# Fitting a nanobody to the helices and strand of a GIY-YIG domain

How do you grip a surface where oily side chains, charges and exposed backbone sit side by side? Nonpolar patches need close packing, while any polar group that gets buried needs a partner to replace the water it loses. That is the problem posed by this site on a GIY-YIG domain-containing protein from Candidatus Curtissbacteria bacterium RIFOXYA1_FULL_41_14.

Every structure and binding outcome here is computed rather than measured.

The target: MYHFYILRCSDNSFYCGMTTDIDKRLKEHNSNSSRGAKYLRGKTPVSIVYTEKYLDIKSAMNRELQVKKWTRAKKEALIKGELELLKKL

The starting nanobody: QVQLVESGGGLVQPGGSLRLSCAASGFTFSDYYFNWYRQVPGQGLEWVTSILLSGSTYYADSVKGRFTVSRDNPKSTVSLQMNSLKPEDTGVYYCMAVSTSGRNFNHWGQGTQVTVSS

A model of the two together, with the target as the first chain:
């Protein structure tokens, strides 16, 4: 089971990632450990605001690559479940 | 019908305590992560705390040691115990549920006002 996820950072930016274990990954990001993403340094603590499940790794990776390129407005629409608005953006 | 209903806010003096509650219905409570956010006057939305499926908890530095989040899966309730309250804790507190089952929507409560004033 693979998870695409979106985090809200302490500066209110969004971070997109994927993992097999969201609980473990969030702990890594919010610890003083080097296991967290380098991009998130200076932007912790972070909170989980969106997830999607996938059976295969390629699907989760493709979703991460797709969504990470989106504008903030698109990411917010996805997080809020405003799918009709998302289509128009 | 999905609902999240926050309660327990109010007016309290500095150093006081409040216990917020977030009652959930209309979805499988144990399949959701929960966040508490607050809207502080003149500032954006601020993350306060999270509680994950494992029961693991995370806190903003500004509240660590003073606030304790908990969840009661059988009762479908998330609680936020707030001790040693400060004027800067004043705001509208929102409970937010984050789905773990893919494209199910996240849910927000309507918020509860906390006012810490001397």
């Amino acid at each position: 089971m693979y998870h695409f996820y979106i985090l809200r950072c302490s500066d209110n930016s969004f971070y997109c990632g994927m993992t097999t274990d969201i609980d473990k990954r969030l702990k890594e990001h919010n610890s003083n450990s080097s296991r967290g993403a380098k991009y998130l340094r200076g932007k912790t603590p972070v909170s989980i605001v969106y997830t999607e499940k996938y059976l295969d790794i390629k699907s989760a990776m493709n979703r991460e690559l797709q969504v990470k390129k989106w504008t903030r407005a698109k990411k917010e629409a996805l997080i809020k479940g405003e799918l009709e608005l998302l289509k128009k953006l | 019908q999905v609902q999240l209903v926050e309660s327990g806010g109010g007016l309290v003096q500095p150093g006081g305590s409040l216990r917020l509650s977030c009652a959930a219905s209309g979805f499988t409570f144990s399949d959701y992560y929960f966040n508490w956010y607050r809207q502080v006057p003149g500032q954006g939305l601020e993350w306060v705390t999270s509680i994950l499926l494992s029961g693991s908890t995370y806190y903003a530095d500004s509240v660590k040691g003073r606030f304790t989040v908990s969840r009661d899966n059988p009762k479908s309730t998330v609680s936020l115990q707030m001790n040693s309250l400060k004027p800067e804790d004043t705001g509208v507190y929102y409970c937010m549920a984050v789905s773990t089952s893919g494209r199910n929507f996240n849910h927000w409560g309507q918020g509860t006002q906390v006012t810490v004033s001397s």

Numbering runs sequentially along each chain, with no antibody scheme. Each candidate mutates the running best, initially the starting nanobody, and is compared with it. All mutations are in the binder, whose three binding loops are CDR1, CDR2 and CDR3.

## The helix face and its surroundings

How would Leu52→Phe + Asn106→Asp change the interaction with the target? Prediction: it would weaken it greatly, leaving no reliable pose. In CDR2, Leu52 packs against the target's helical Asp23 and Leu26. In CDR3, Asn106 hydrogen-bonds to the backbone of target Val49 and Ile79. A ring may crowd the helix, and aspartate lacks asparagine's hydrogen-bond donor.

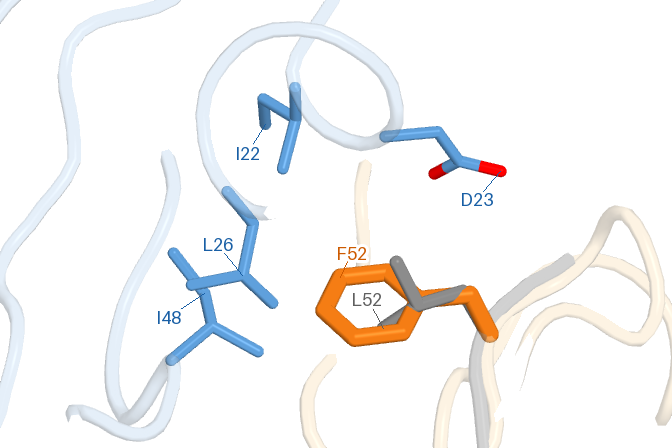
Leu52→Phe laid onto the earlier pose near target Asp23 and Leu26, with the old side chain gray, the new one orange and target residues blue. The close-ups each come from a single predicted structure, whose polar contacts are dashed; a bond that most other predictions lack is treated as absent in the text.

True or false: Tyr58→Glu + Arg103→Tyr would boost the binder's affinity. Prediction: false; affinity falls sharply, and the model cannot place the binder with confidence. CDR2's Tyr58 rests on target Leu26 and Lys27, while CDR3's Arg103 forms a salt bridge with target Glu52. Losing either the aromatic packing or the charge pair could be responsible.

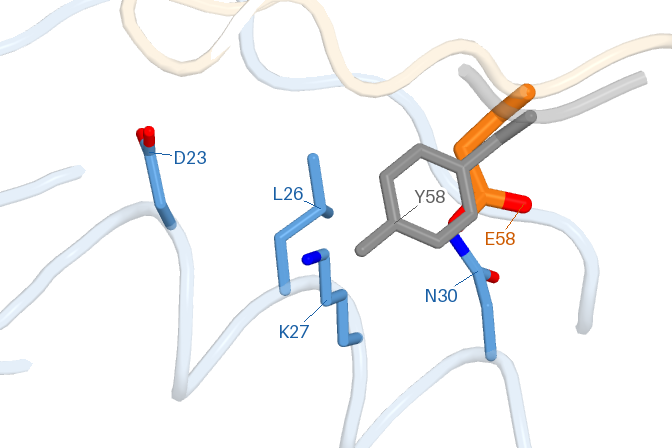
Tyr58→Glu beside target Leu26, Lys27 and Asn30.

Is the Tyr58→Arg + Asn106→Asp variant predicted to strengthen or weaken binding? Prediction: weaken it severely, with no trustworthy complex. Arginine would put positive charge near target Lys27, but Asn106→Asp has now featured in two losses, so position 58 cannot take the blame alone.

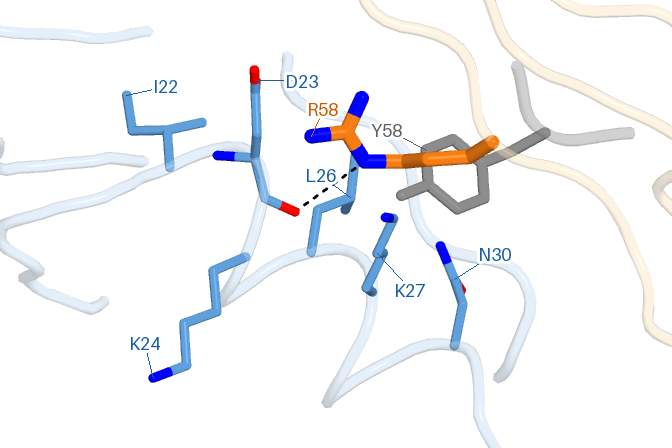
Tyr58→Arg beside target Leu26, Lys27 and Asn30.

Does Asn35→Phe + Ser101→Glu + Arg103→Tyr make this a better binder? Prediction: no, a much worse one, without a dependable pose. CDR1's Asn35 hydrogen-bonds to the backbone of target Ile48, which a phenylalanine side chain cannot do. Ser101 only grazes target Lys53, and the Arg103 salt bridge is again removed.

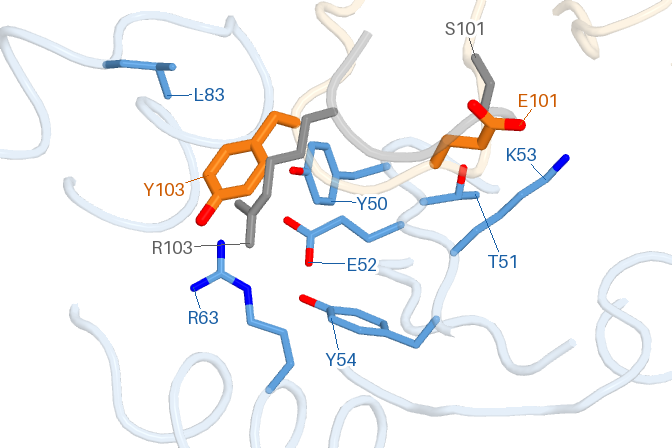
Arg103→Tyr + Ser101→Glu laid onto the earlier pose near target Glu52, Lys53 and Arg63.

In the computational model, does Tyr33→Met + Asn35→Asp + Leu52→Phe tighten or loosen the complex? Prediction: it loosens it so much that the pose is uncertain. CDR1's Tyr33 covers target Ile22, Ile48 and Thr51. Replacing that ring, putting an acid beside the target backbone and enlarging residue 52 may together disrupt the fit between helix and strand.

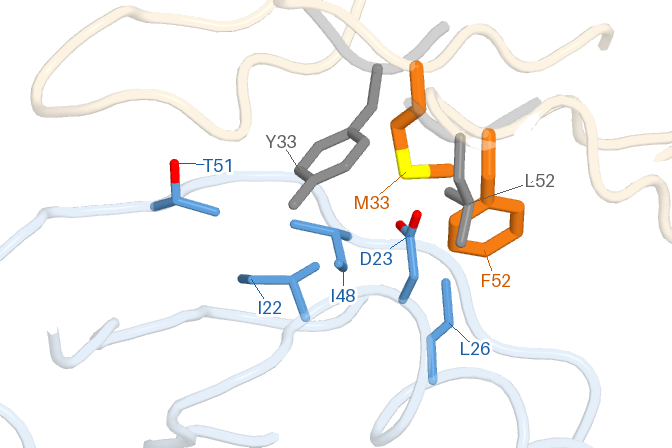
Leu52→Phe + Tyr33→Met near target Ile22, Leu26 and Ile48.

## CDR3 along the strand

How would Thr100→Gln change the interaction? Prediction: it would strengthen it. Thr100's backbone hydrogen-bonds to target Lys53, whereas Gln100 only brushes target His3, Ile22 and Thr51, so local contacts don't explain the gain. A wider shift may: binder Tyr33 and Leu53 gain hydrogen bonds to target Asp23, and Tyr33 reaches target Leu26 as Tyr58 leaves it. This candidate becomes the running best.

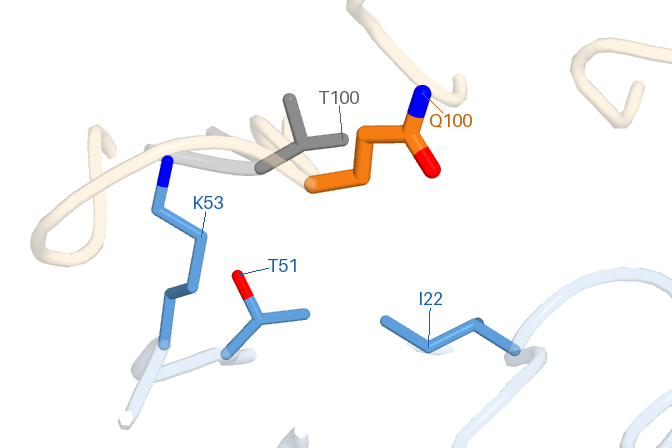
Thr100→Gln near target Ile22, Thr51 and Lys53.

True or false: Ser99→Gly + Arg103→Pro + Asn104→Gly would boost affinity. Prediction: true, affinity rises substantially. Residues 99 and 104 give up their hydrogen bonds to target Thr51. Residue 103 trades its salt bridge with target Glu52, and a possible repulsion from target Arg63, for proline packing on target Tyr50 and Leu83. Gln100 now pairs backbone to backbone with target Lys53.

Glycine permits unusual backbone angles and proline restricts them, so together they may reshape the loop to suit the strand. All three are carried forward.

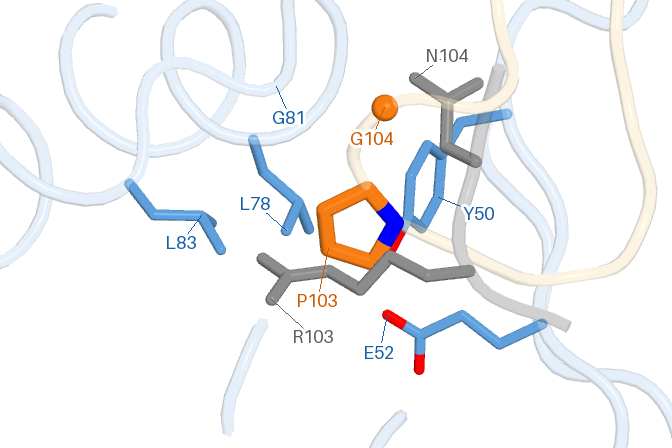
Arg103→Pro + Asn104→Gly near target Tyr50, Glu52 and Leu83, with the old binder laid onto the new pose.

## Across the helix and strand

Is the Asn35→His + Leu53→Arg + Tyr58→Phe variant predicted to strengthen or weaken binding? Prediction: weaken it markedly. His35 keeps the hydrogen bond to target Ile48, and Phe58 packs on target Asn30 as Tyr58 did. However, residue 53 loses its backbone hydrogen bond to target Asp23, and binder Val98 and Gln100 lose some strand packing. Arginine gains no salt bridge from the nearby acid.

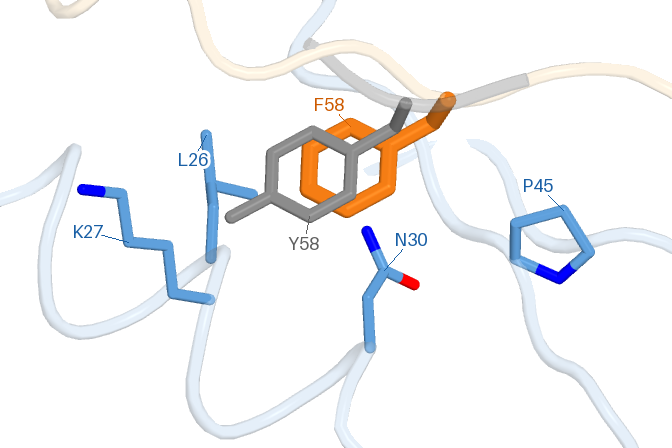
Tyr58→Phe near target Leu26, Lys27 and Asn30.

Does Ser54→Thr + Val98→Tyr + Pro103→Ile make this a better binder? Prediction: no, a far worse one, with no settled pose. CDR2's Ser54 hydrogen-bonds to target Asp23, and Val98 nestles against target Ile48, Val49 and Tyr50. Tyrosine may be too large there, while isoleucine at 103 stays nonpolar but drops proline's backbone constraint.

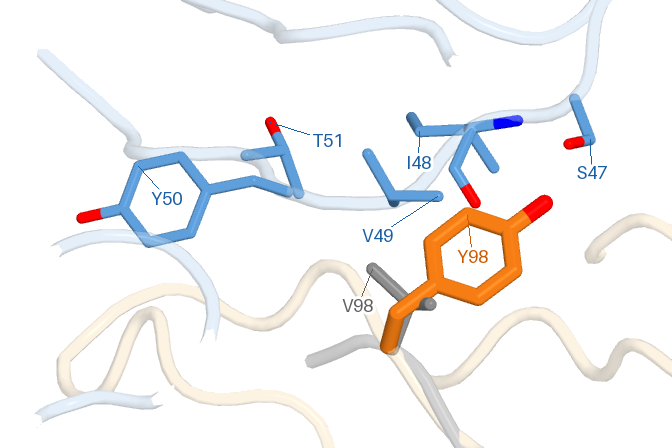
Val98→Tyr laid onto the earlier pose against target Ile48, Val49 and Tyr50.

In the model, does Tyr58→Asn + Gly102→Lys tighten or loosen the complex? Prediction: it loosens it considerably. The smaller Asn58 hardly reaches target Asn30. Lys102 packs on target Tyr54, but Gly102's backbone pairing with target Thr51 is gone, and Pro103 leaves target Tyr50. A side chain at 102 may distort the loop.

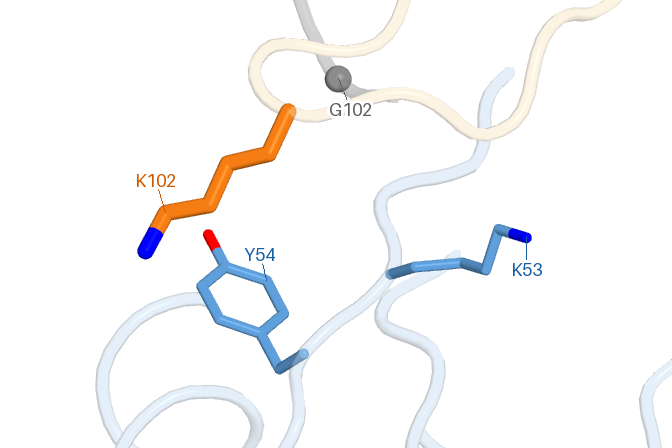
Gly102→Lys near target Lys53 and Tyr54, with the old binder laid onto the new pose.

How would Leu53→Lys + Gln100→Thr change the interaction? Prediction: it would weaken it. Residue 53 loses its backbone hydrogen bond to target Asp23, and Thr100 keeps neither glutamine's packing nor its backbone pairing with target Lys53. This agrees with the earlier preference for glutamine, though either mutation could contribute.

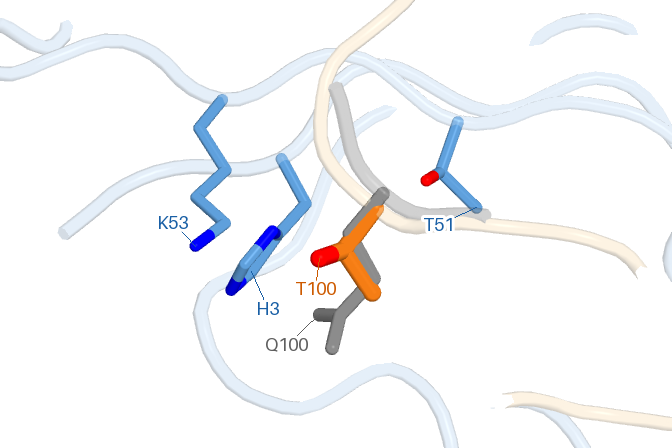
Gln100→Thr near target His3, Thr51 and Lys53.

True or false: Ser54→Gln + Gly99→Asp would boost affinity. Prediction: false; affinity drops steeply and no convincing pose remains. Glutamine replaces the short hydroxyl side chain beside target Asp23. Gly99 has little contact with target Thr51, but aspartate there may cost the loop room or flexibility.

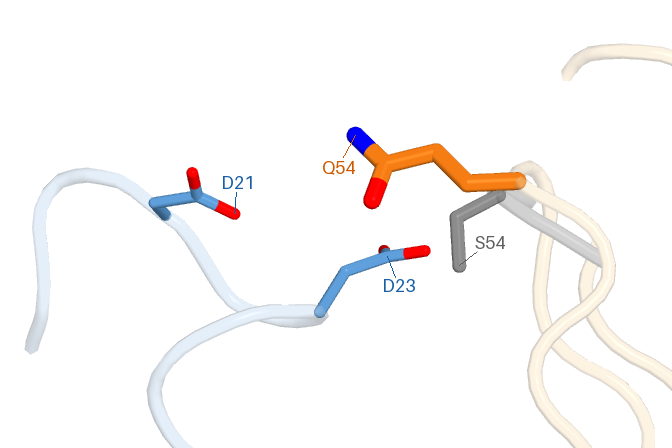
Ser54→Gln laid onto the earlier pose near target Asp21 and Asp23.

Is the Gln100→Tyr + Pro103→Phe + Gly104→Asn variant predicted to strengthen or weaken binding? Prediction: weaken it drastically, leaving the placement unresolved. Aromatic rings replace the residues packed on target Thr51, Lys53, Tyr50 and Leu83, and a glycine near target Gly81 goes too. The extra bulk may not suit this turn.

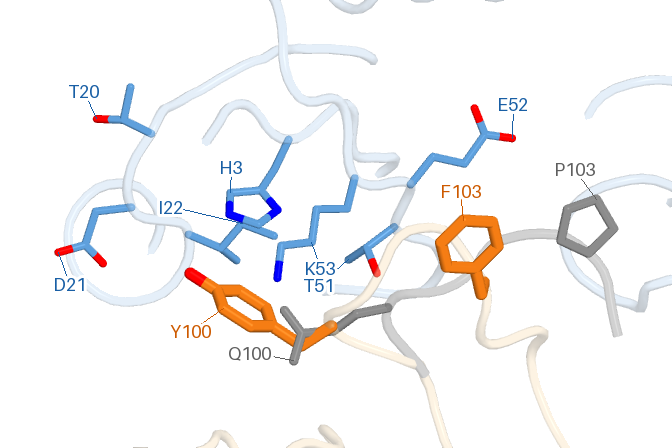
Gln100→Tyr + Pro103→Phe near target Thr51, Glu52 and Lys53.

## Target Val49 and the start of the helix

Does Met96→Leu make this a better binder? Prediction: no, a worse one. Met96, at the base of CDR3, packs on target Val49, while Leu96 makes no lasting target contact. Both are hydrophobic, so methionine's longer, unbranched reach probably matters.

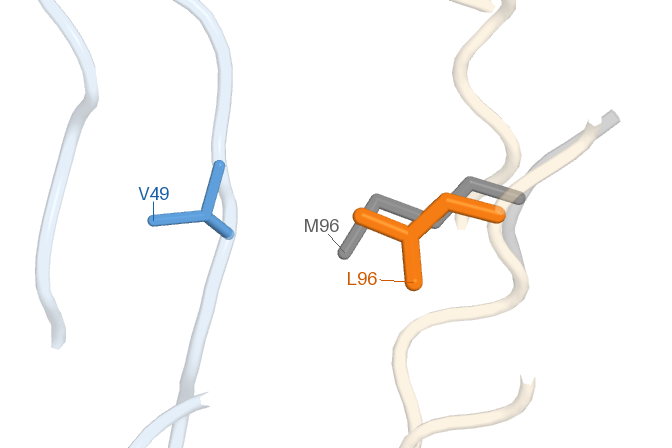
Met96→Leu beside target Val49.

In the model, does Leu52→Met + Ser54→Lys tighten or loosen the complex? Prediction: it tightens it. Met52 keeps leucine's contacts with target Asp23 and Leu26 and extends to target Ile48. Lys54 gives up serine's side-chain hydrogen bond to target Asp23, keeps the backbone one, and adds a salt bridge to target Asp21. Either longer side chain could explain the gain, and both join the running best.

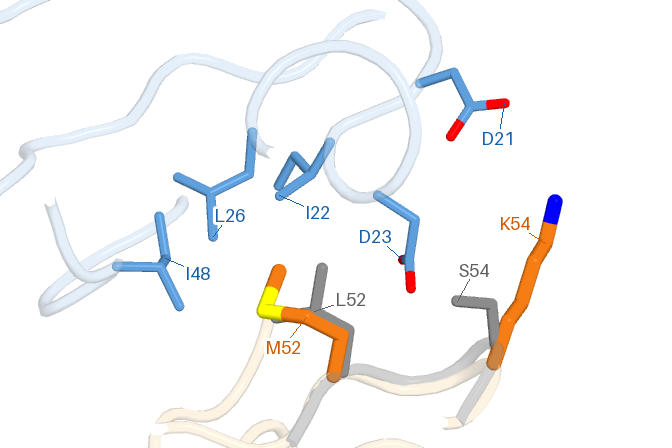
Leu52→Met + Ser54→Lys near target Asp21, Asp23, Leu26 and Ile48.

## The CDR3 turn and its neighbors

How would Gln100→Asn + Gly102→Leu change the interaction? Prediction: it would weaken it greatly. Asn100 still packs on target Lys53, but both mutated positions lose their backbone pairing with the strand. Pro103 also comes away from target Tyr50 and Leu83, suggesting that the whole turn shifts.

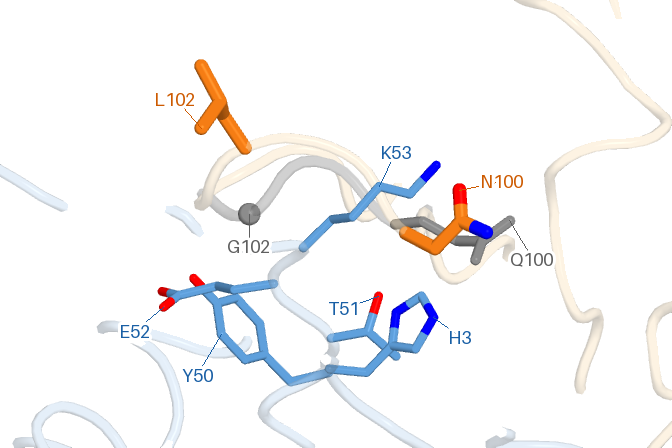
Gln100→Asn + Gly102→Leu along target Tyr50, Thr51 and Lys53.

True or false: Asn106→Lys would boost affinity. Prediction: false; affinity goes down a long way. Asparagine links the backbones of target Val49 and Ile79. Lysine keeps only the Ile79 bond, and its new packing on target Ile79 and Lys80 does not compensate. A short amide seems better shaped to bridge the two segments.

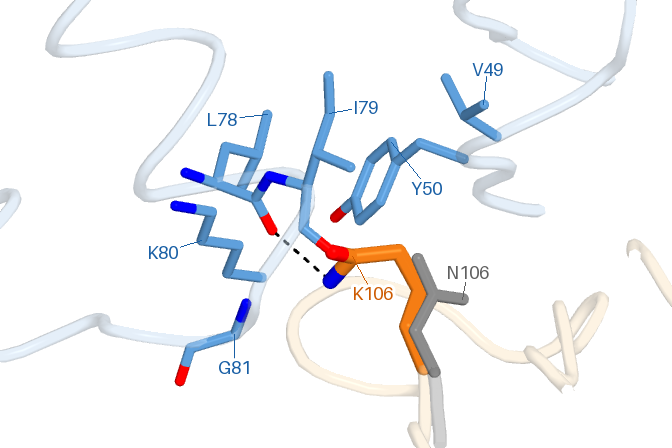
Asn106→Lys near target Val49, Ile79 and Lys80.

Is the Gly99→Ser + Gln100→Thr + Pro103→Arg variant predicted to strengthen or weaken binding? Prediction: weaken it substantially. These reversions restore Ser99's backbone hydrogen bond to target Thr51, but Thr100 loses the pairing with target Lys53 and Arg103 finds no stable partner. Even binder Lys54's salt bridge to target Asp21 disappears, so the disturbance appears to reach CDR2.

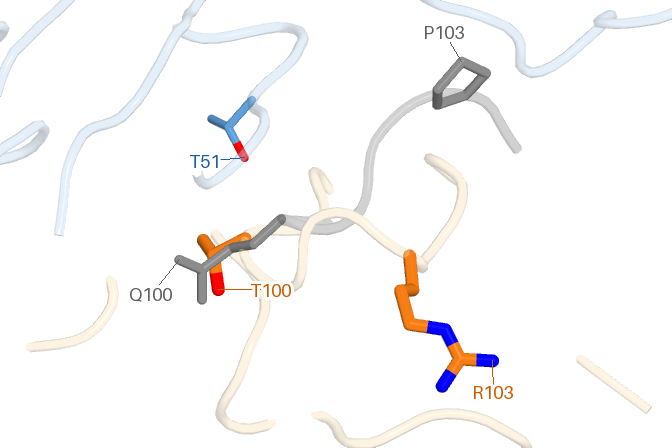
Pro103→Arg + Gln100→Thr near target Thr51, with the old binder laid onto the new pose.

Does Tyr33→Glu + Gly99→His + Pro103→Lys make this a better binder? Prediction: no, a much worse one, which the model cannot dock reliably. Tyr33 packs on target Ile22 and Ile48 and hydrogen-bonds to target Asp23, so glutamate would face nonpolar side chains and a like charge. His99 and Lys103 also remove a glycine and the proline from the turn.

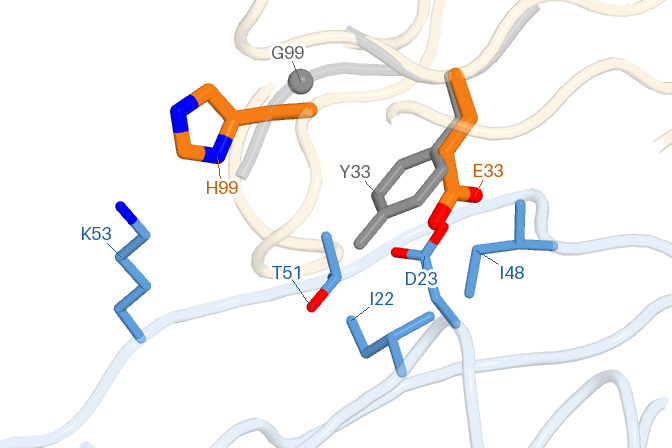
Tyr33→Glu + Gly99→His laid onto the earlier pose near target Ile22, Asp23, Ile48 and Thr51.

## What the target wants from a binder

The best design overall carries Leu52→Met + Ser54→Lys + Ser99→Gly + Thr100→Gln + Arg103→Pro + Asn104→Gly. It is predicted to bind far better than the starting nanobody, with a confidently modelled interface.

Its sequence: QVQLVESGGGLVQPGGSLRLSCAASGFTFSDYYFNWYRQVPGQGLEWVTSIMLKGSTYYADSVKGRFTVSRDNPKSTVSLQMNSLKPEDTGVYYCMAVGQSGPGFNHWGQGTQVTVSS

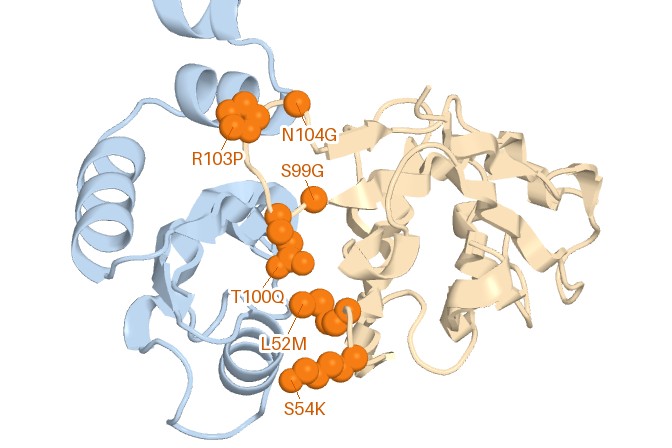
The whole final complex, with the target pale blue, the binder pale orange and side chains that differ from the start as orange spheres.

Along the target's strand, the predictions favor backbone hydrogen bonds and close-fitting side chains. Binder Gln100 and Gly102 pair with target Lys53 and Thr51, within a turn containing Gly99, Pro103 and Gly104, and the proline covers target Tyr50 and Leu83. The short amides of binder Asn35 and Asn106 hold the target backbone, while Met96 and Val98 pack on target Val49. Single mutations support Gln100, Met96 and Asn106 most directly.

At the helix, the predictions favor aromatic rings at binder 33 and 58, a flexible hydrophobic chain at 52, and a lysine at 54 that reaches target Asp21. The backbones of binder Leu53 and Lys54 hold target Asp23. Framework Trp47 adds packing on target Pro45 and Ser47, though no candidate tests it.

The predictions argue against leucine at binder 96 and lysine at 106. More tentatively, since these changes come in combinations, they discourage bulk at 98, 99 and 102, phenylalanine at 52, replacing either tyrosine, and adding a positive charge at 53 just because an acid is nearby.